Target, a DUF402 domain-containing protein from Bacillota: MNVDYIDFKTVSLTSKLDTSIGAELQLTQTGKVSVKLPEEWSGFAFLYLNIVIHDPEDKYFVFDITTETVIKLPDDVKEFSEEAMNAGMEIAQDKTFEAIRGISVAMGINELDLSGK

Starting binder, a nanobody (VHH) of 121 residues: EVQLVESGGGLVQAGGSLRLSCAASGFSFFASSMDWYRQAPGKQRVVVASIDFFGSTDYSNSVKGRFTISRDNAKNTVYLQMNSLKPEDTAVYYCAAEAIDPDTGETIRYWGQGTQVTVSS

Backbone model:
């Protein structure tokens, strides 16, 4: 299914860095997704992606971001579907990883890896 | 229609291994979190392993180091590898998903029917 990207916002951001740690820190990432649909079908869907990047024990580094991605389904599509969710999720992930890259630079961390490496 | 179908349960001796599978359909598996729960006779159903859509895992203390959850997004399947099985692991094992309902967009928890695992001493 071909969906249109409409808008993207970072709607929540929290972070912690304990600078007492040395240069070496192993990080993992976890994620959740949710969707909001307008009460009346309009062809728009709002995808919320929450990503947390952290050391496994939450001792030294936590980065918690929630984003909102707005997509528009084709005019001939009258309901949300698994196919629309999959297409929207690919867009939401790409936009969210781009935002994480930019924020990590501003934090002075020299890039958080978007691929989840 | 959402379906979660567990398989791979059975009877095994203590110290043995089993691999459970859960085949999923009717929702975006790629965007879902998956869990394995177990329920021993007379006990409450409890989570033993979880995996999110990135593949990040979490385990209960009772199974950590012995059980491994994994997912195959190409096959819409989640697995539970159970090693060094003990009699106290005897339970019905349930697959569960926290997923987006494709018709409404709501986040819903779906349950499988369960598969019996029996570990003899």
């Amino acid at each position: 299914m071909n969906v249109d990207y409409i808008d993207f916002k970072t709607v929540s951001l929290t972070s912690k860095l304990d600078t007492s740690i040395g240069a070496e820190l192993q990080l993992t990432q976890t994620g959740k997704v949710s969707v909001k649909l307008p009460e009346e079908w309009s062809g728009f869907a709002f995808l919320y992606l929450n990503i947390v990047i952290h050391d496994p024990e939450d001792k030294y580094f936590v980065f918690d971001i929630t984003t909102e991605t707005v997509i528009k389904l084709p005019d001939d599509v009258k309901e949300f579907s698994e196919e629309a969710m999959n297409a929207g999720m690919e867009i939401a992930q790409d936009k969210t990883f781009e935002a994480i890259r930019g924020i990590s630079v501003a934090m002075g961390i020299n890039e958080l890896d978007l691929s989840g490496k | 229609e959402v379906q979660l179908v567990e398989s791979g349960g059975g009877l095994v001796q203590a110290g043995g291994s089993l691999r459970l599978s859960c085949a999923a359909s009717g929702f975006s598996f790629f965007a879902s979190s998956m869990d394995w729960y177990r329920q021993a006779p007379g006990k409450q159903r409890v989570v033993v392993a979880s995996i999110d859509f990135f593949g990040s895992t979490d385990y209960s203390n009772s199974v950590k180091g012995r059980f491994t959850i994994s997912r195959d997004n190409a096959k819409n399947t989640v697995y539970l590898q159970m090693n060094s099985l003990k009699p106290e692991d005897t339970a019905v094992y349930y697959c569960a998903a926290e997923a987006i309902d494709p018709d409404t967009g709501e986040t819903i928890r779906y349950w499988g029917q369960g598969t019996q695992v029996t570990v003899s001493s």

The site on the target combines a helical face, running from E82 through M85, N86 and M89 to F97, with strand residues Q29 to V35, L49 and I51. Loop residues L37, F80 and S81 complete it. Numbering is sequential along each chain and follows no antibody scheme.

The binder's CDR1 meets the helix through S28, F30 and A31. Its CDR2 sets D52 against the strand, while F53 and F54 reach both strand and helix. Its CDR3 contributes I100 and P102. All structures and effects on binding here are computed, so they are plausible estimates and not measurements. Each trial makes replacements in the best design so far.

## Trial 1: F54L

Binder F54, in CDR2, rests against target T30, G31, I51 and F97. The F54L variant, set against the starting design, is predicted to be a stronger binder, and it is carried forward. Leucine keeps those contacts and adds target Q29. Its smaller, branched side chain probably fits between strand and helix more comfortably than a rigid ring, while still covering the hydrophobic surface.

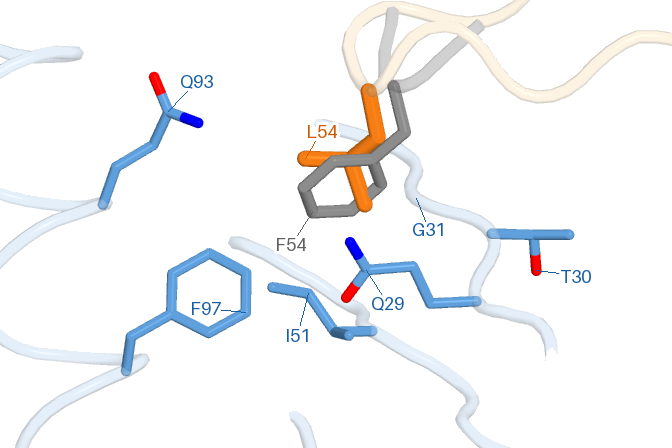
F54L, with the old side chain in gray, the new one in orange, and target residues including Q29, I51 and F97 in blue. Only one of the repeated predictions is pictured each time, with dashes for its possible hydrogen bonds; the text follows the consensus of the predictions, so the two can differ.

## Trial 2: L54K

Lysine replaces the leucine that touches target Q29, T30, G31, I51 and F97. L54K weakens predicted binding, so leucine stays. The binder adopts a different pose, in which K54 has no stable partner. The likely reason is the cost of burying a charge against the target's nonpolar I51 and F97.

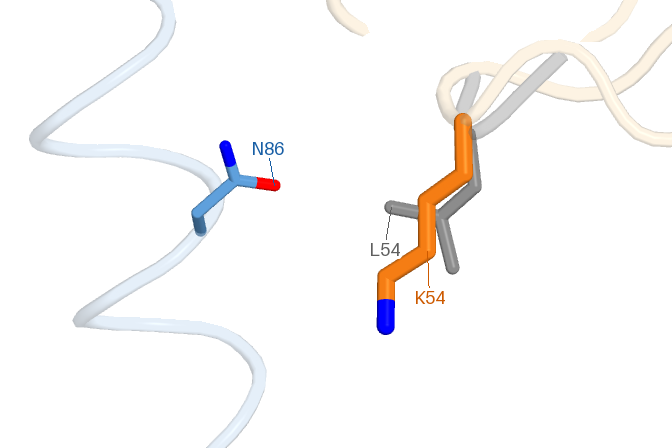
L54K with target N86, the old binder laid onto the new pose.

## Trial 3: S28D/P102A

Binder S28 lies against target M85 and hydrogen-bonds to N86, while binder P102 meets target S81. S28D/P102A is likely a large setback and is dropped. The binder can no longer be placed reliably, so its contacts are unknown. Aspartate might be repelled by the nearby target E82, and losing proline might loosen CDR3, but the two effects cannot be separated.

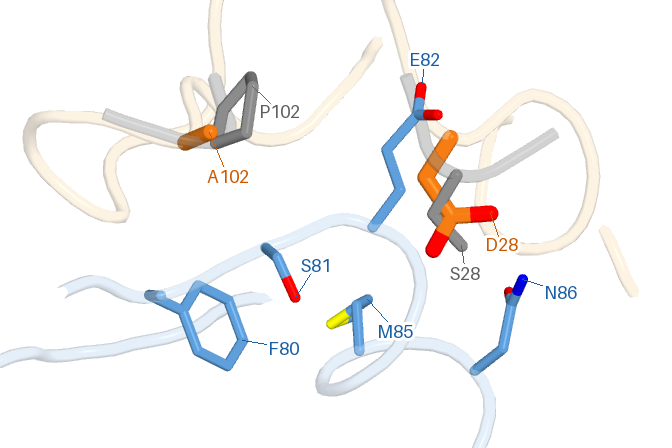
S28D/P102A with target F80, S81, E82, M85 and N86.

## Trial 4: L54F/T107D

Binder L54 covers the patch around target I51 and F97, and T107 in CDR3 only grazes target V33 and S34. On this prediction, L54F/T107D would make binding much weaker, and neither replacement is kept. No dependable arrangement of the complex emerges. Phenylalanine undoes the gain of trial 1, and a charge beside target V33 may add a further penalty.

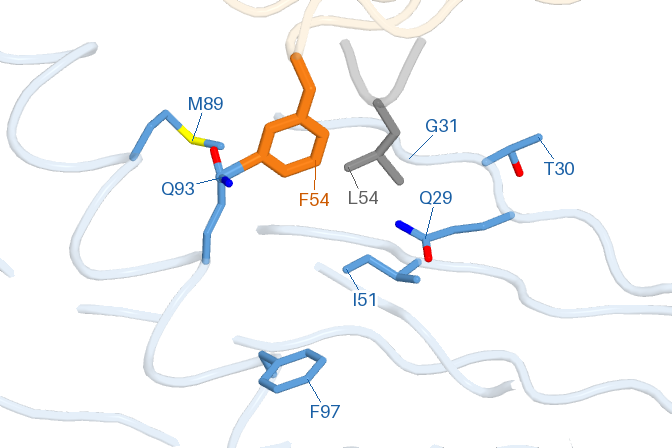
L54F with target residues including T30, I51, M89 and F97.

## Trial 5: G26I/I100R

Binder G26 brushes target E82, while binder I100 bridges target S34 and V35 on the strand and M85 on the helix. The G26I/I100R variant's predicted affinity sinks far below that of the best design so far. The pose shifts: R100 lies against target K32, I26 has no lasting contact, and binder S28 loses target M85 and N86. Arginine probably suits the largely nonpolar place of I100 poorly, although losing a flexible glycine may also matter.

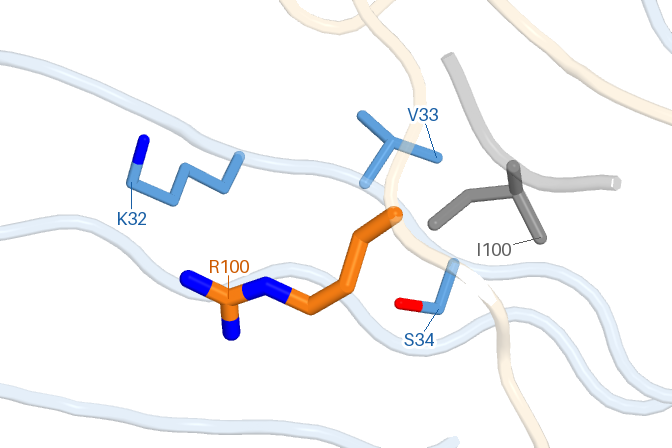
I100R with target K32, V33 and S34, the old binder laid onto the new pose.

## Trial 6: F30S/D103E

Binder F30 leans on target M89, and binder D103 makes glancing contact with target L37. The F30S/D103E variant is modelled as a stronger binder than the best design so far, and both replacements are carried forward. S30 only skims target N86, and E103 touches L37 as lightly as before. These contacts do not explain the gain, and neither replacement can be credited alone.

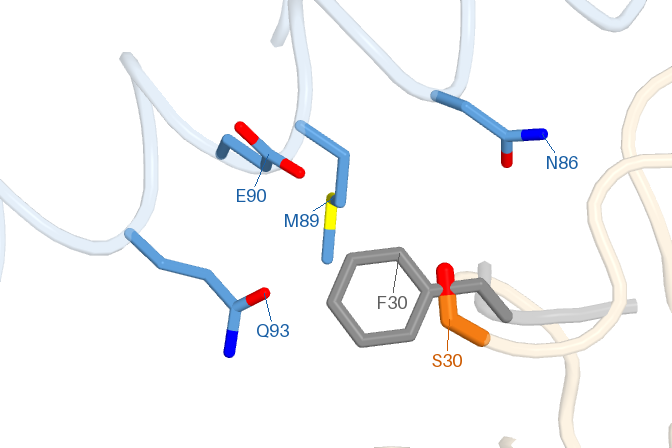
F30S with target N86, M89, E90 and Q93.

## Trial 7: L54F/I100F

Two aliphatic binder residues become aromatic: L54, beside target I51 and F97, and I100, beside target S34, V35 and M85. L54F/I100F weakens predicted binding and is set aside. F54 keeps leucine's partners, while F100 holds target V35 but trades S34 and M85 for L37 and F80. Binder E98 gains a salt bridge to target K32, and binder G105 a backbone hydrogen bond to target L37. These additions apparently fail to offset a poorer fit at one or both replaced positions.

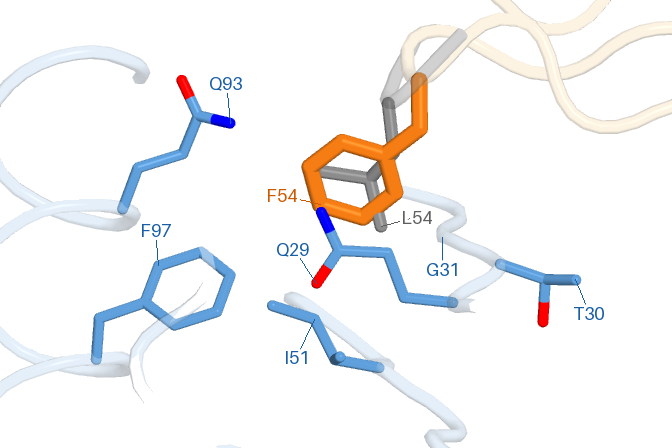
L54F with target Q29, T30, G31, I51, Q93 and F97.

## Trial 8: S28L

Binder S28 touches target M85 and forms a hydrogen bond with N86. S28L is likely a major setback, so serine stays. Leucine still meets M85 and makes a backbone hydrogen bond to target E82, but the bond to N86 is gone. Binder A31 also loses target M89, and binder I100 loses target M85. This single replacement suggests that a small polar residue here lets the loops sit close to the helix.

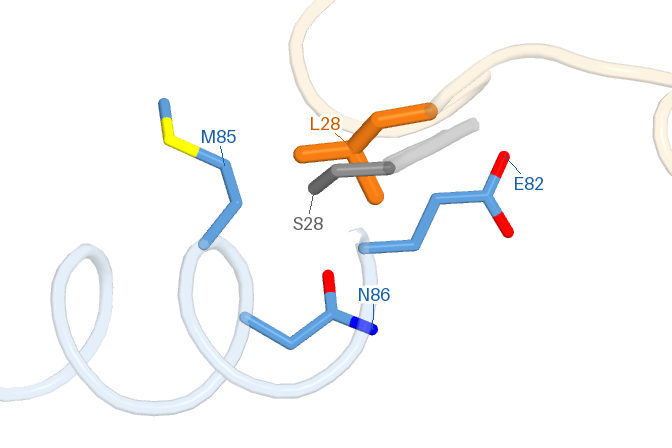
S28L with target E82, M85 and N86.

## Trial 9: S28N/S30R

Both binder serines face target N86: S28 hydrogen-bonds to it and touches M85, whereas S30 is barely in reach. On this prediction, S28N/S30R would make binding far weaker, and the pair is dropped. Yet N28 keeps both partners and adds target E82, and R30 forms a salt bridge with target E90. The contacts do not account for the loss, so an attractive pairing is no guarantee of a better design.

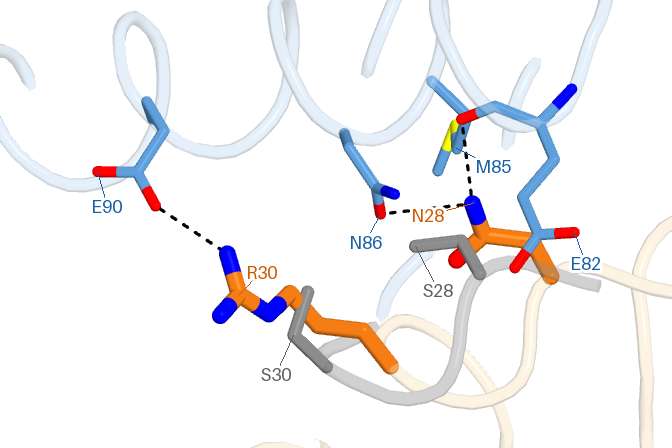
S28N/S30R with target E82, M85, N86 and E90.

## Trial 10: L54F/P102T

Binder L54 spans target Q29 to G31, I51 and F97, and binder P102 rests on target S81. The L54F/P102T variant's affinity is expected to fall below that of the best design so far. F54 loses target Q29, while T102 keeps S81 and adds target F80. The result agrees with the preference for leucine in trial 1 and leaves threonine's own effect unresolved.

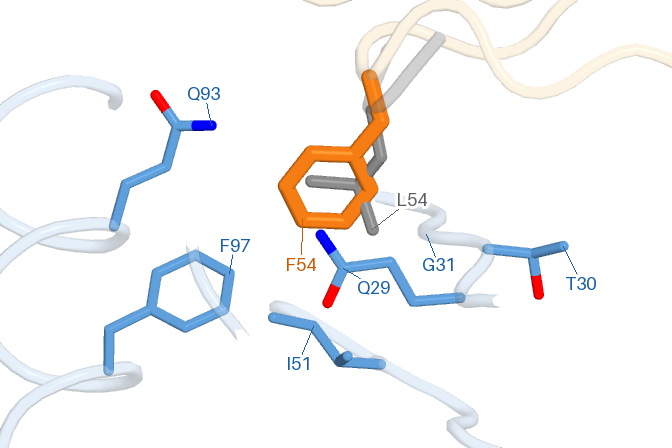
L54F with target residues including Q29, I51 and F97.

## Trial 11: S30K/G105A

Binder S30 makes only light contact with target N86, as does binder G105 with target V35 and L37. Set against the best design so far, the S30K/G105A variant is predicted to bind more strongly, and both replacements are carried forward. K30 lies along target N86 and M89 and hydrogen-bonds to the N86 backbone. A105 settles against target V35, L37 and F80. Lysine's long carbon chain may cover the helix while alanine's methyl fills a small hydrophobic gap, though their shares of the gain are unknown.

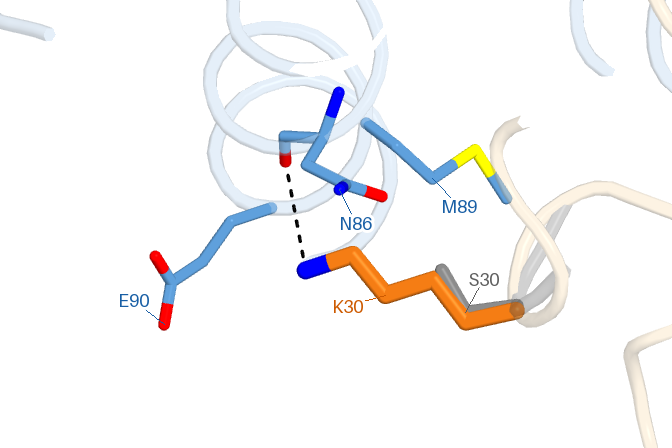
S30K with target N86, M89 and E90.

## Trial 12: L54F/A105G

Binder L54 occupies the patch at target I51 and F97, and binder A105 the one at target V35, L37 and F80. L54F/A105G greatly weakens computed binding and is discarded. F54 reaches additional target residues, L114 and K117, but binder D52 no longer presses on target T30. G105 keeps only faint contact with V35 and L37. A poorer fit at both patches probably outweighs a new salt bridge from binder K30 to target E90.

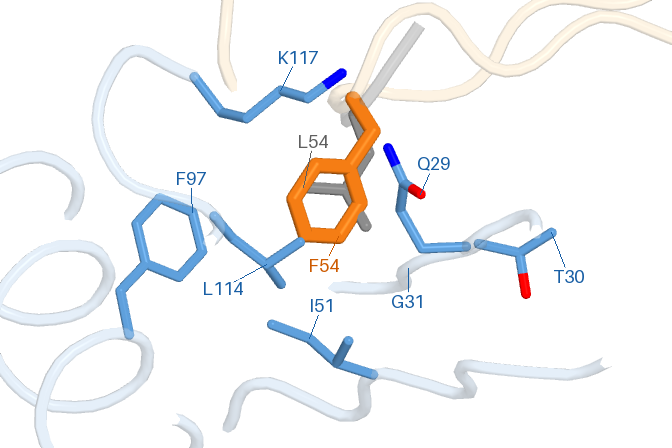
L54F with target residues including I51, F97, L114 and K117.

## Trial 13: I108V

Binder I108 lies in CDR3 and has no consistent contact with the target. I108V is likely a wash, and isoleucine is retained. Valine likewise stays clear of the target, which probably explains why losing a methyl group matters so little. A backbone hydrogen bond appears between binder P102 and target S81 without evident benefit.

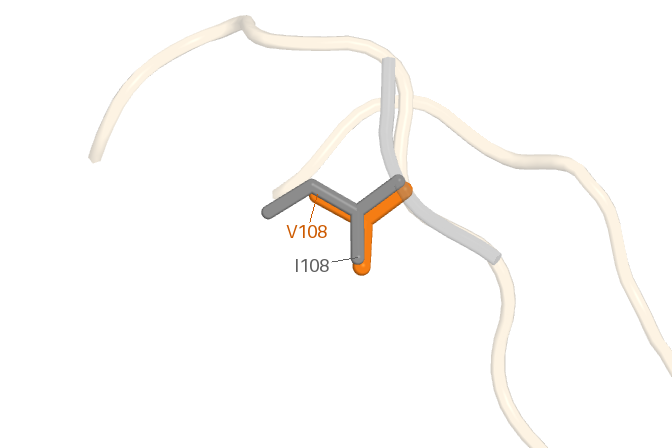
I108V, with no target residue close enough to be drawn.

## Trial 14: L54V/I100K

Both binder residues link strand to helix, L54 through partners including target I51 and F97, and I100 through target S34, V35 and M85. On this prediction, L54V/I100K would make binding much weaker, so both stay as they were. The variant's placement is too uncertain to read contacts from. Valine may be too short for its patch, and lysine, like arginine in trial 5, brings charge to a mostly nonpolar surface.

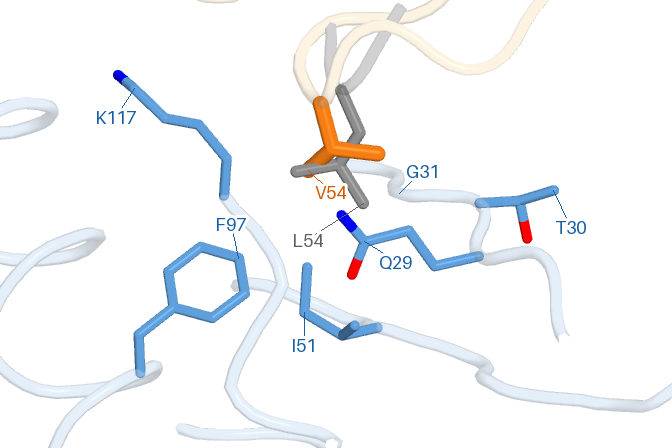
L54V with target Q29, T30, G31, I51, F97 and K117.

## Trial 15: S28N/S56R

Binder S28 touches target M85 and hydrogen-bonds to N86. Binder S56, in CDR2, touches target T30 and hydrogen-bonds to the Q29 backbone. The S28N/S56R variant's computed affinity drops far below that of the best design so far, with no trustworthy binding geometry. Larger side chains may crowd these close polar contacts. S28N also features in the large loss of trial 9, which makes it a suspect without isolating it.

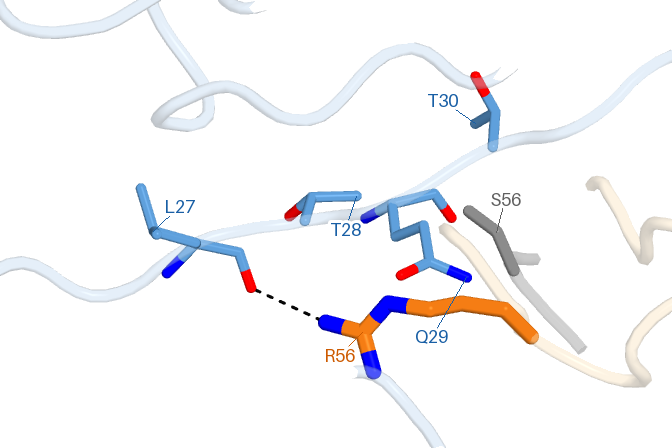
S56R with target L27, T28, Q29 and T30.

## Trial 16: A105F

Binder A105 nestles against target V35, L37 and F80. The A105F variant is predicted to be a weaker binder than the best design so far, so alanine stays. The ring keeps L37 and F80 but misses V35. Binder K30 also loses target M89, and binder P102 loses target S81. The space seems sized for a methyl group, with a ring disturbing contacts elsewhere.

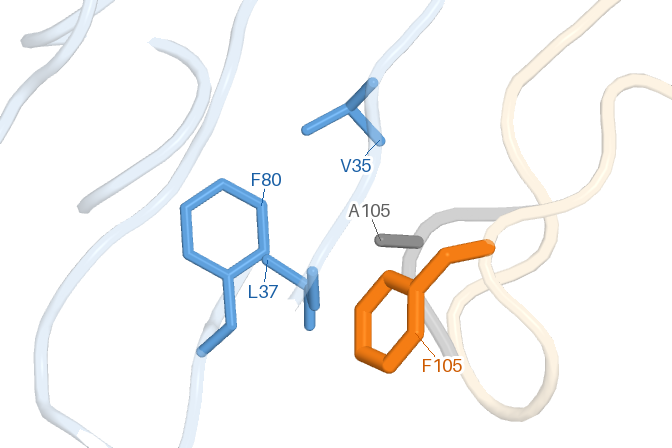
A105F with target V35, L37 and F80.

## Trial 17: F27W/S28D

Binder F27 just reaches target E82, and its neighbor S28 engages target M85 and N86. F27W/S28D sharply weakens predicted binding and is not kept. W27 has no steady partner, D28 only grazes E82, and binder K30 loses target N86 and M89. Repulsion between D28 and E82 could push CDR1 off the helix, in keeping with trial 3, but tryptophan's bulk may contribute.

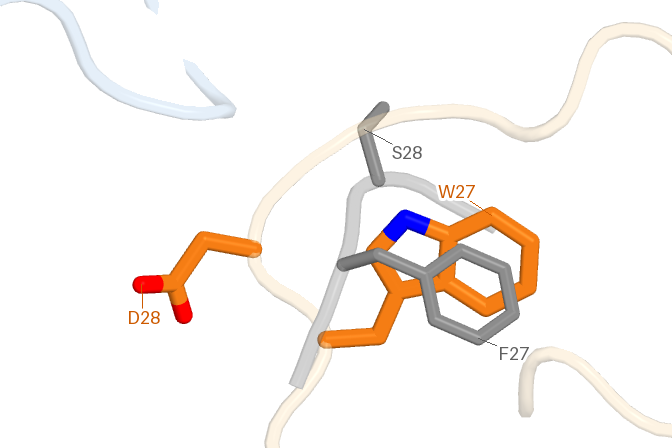
F27W/S28D, the old binder laid onto the new pose, with no target residue close enough to be drawn.

## Trial 18: L54N/I100M

Binder L54 covers target I51, F97 and Q29 to G31, while binder I100 covers target S34, V35 and M85. L54N/I100M is likely a severe setback and is dropped. The modelled complex is too uncertain to interpret. Asparagine is close to leucine in size but polar, so it probably suits the hydrophobic patch poorly. Flexible methionine may also fit less snugly than isoleucine.

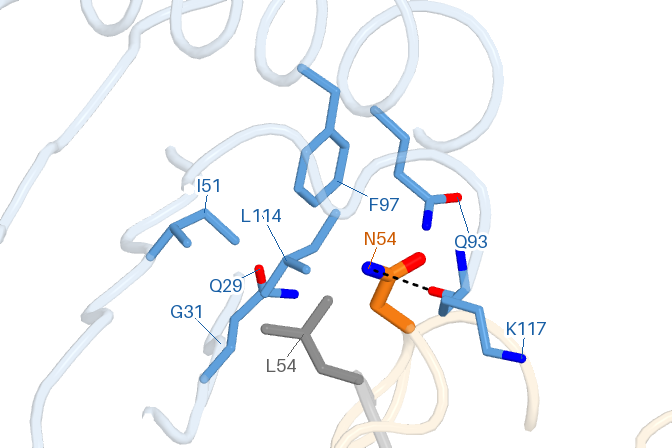
L54N with target residues including Q29, I51, Q93 and F97.

## Trial 19: A31L/L54T

Binder A31 sits on target M89, and binder L54 on target Q29 to G31, I51 and F97. On this prediction, A31L/L54T would make binding far weaker, and neither replacement is kept. T54 loses I51 and F97 and only skims the strand. L31 adds target M85, but binder S28 loses that residue, and binder K30 loses M89 and its hydrogen bond to target N86. Threonine is probably too short and polar, and L31 may crowd its neighbors.

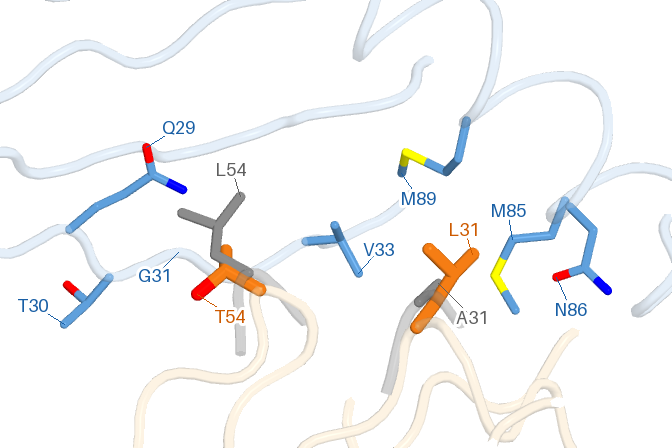
A31L/L54T with target Q29, T30, G31, V33, M85, N86 and M89.

## The best design and what the target favors

The best design overall comes from trial 11: EVQLVESGGGLVQAGGSLRLSCAASGFSFKASSMDWYRQAPGKQRVVVASIDFLGSTDYSNSVKGRFTISRDNAKNTVYLQMNSLKPEDTAVYYCAAEAIDPETAETIRYWGQGTQVTVSS

It differs from the start by F30K/F54L/D103E/G105A. It is predicted to bind far better than the start, and its interface is modelled with confidence.

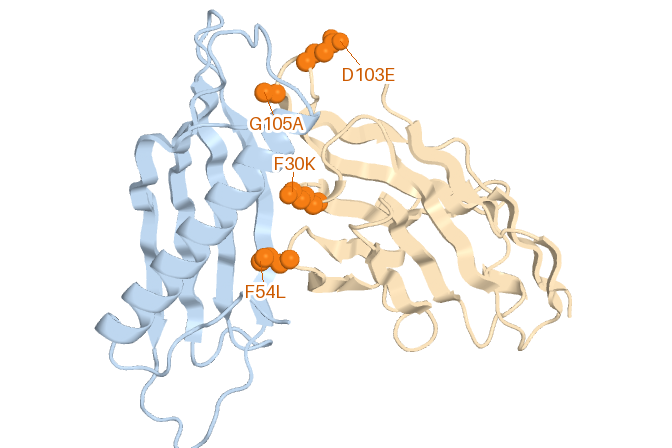
The whole final complex, with the target in pale blue, the binder in pale orange and the side chains that differ from the start as orange spheres.

The predictions favor hydrophobic side chains of matched size between the target's strands and helix. Leucine is the best residue tried at binder position 54, against target I51 and F97. Alanine at binder position 105 suits target V35, L37 and F80 better than phenylalanine does. Binder I100 bridges target V35 and M85, and every variant replacing it fares worse, though each carries a second replacement. Binder F53, never varied, supplies an aromatic contact with target V33, L49 and M89.

Around this core, the predictions favor a small hydrogen-bonding serine at binder position 28, facing target N86. The best design also has K30 and A31 against the helix, D52 and S56 bonded to the strand backbone, and P102 beside target S81 and E82, although their individual contributions are not isolated.

The predictions disfavor charge at binder position 54 and extra bulk at 28 or 105. Paired replacements also argue against short or polar residues at 54, positive charge at 100 and negative charge at 28. Extra contacts or a salt bridge at the rim do not appear to compensate for disturbing these close fits.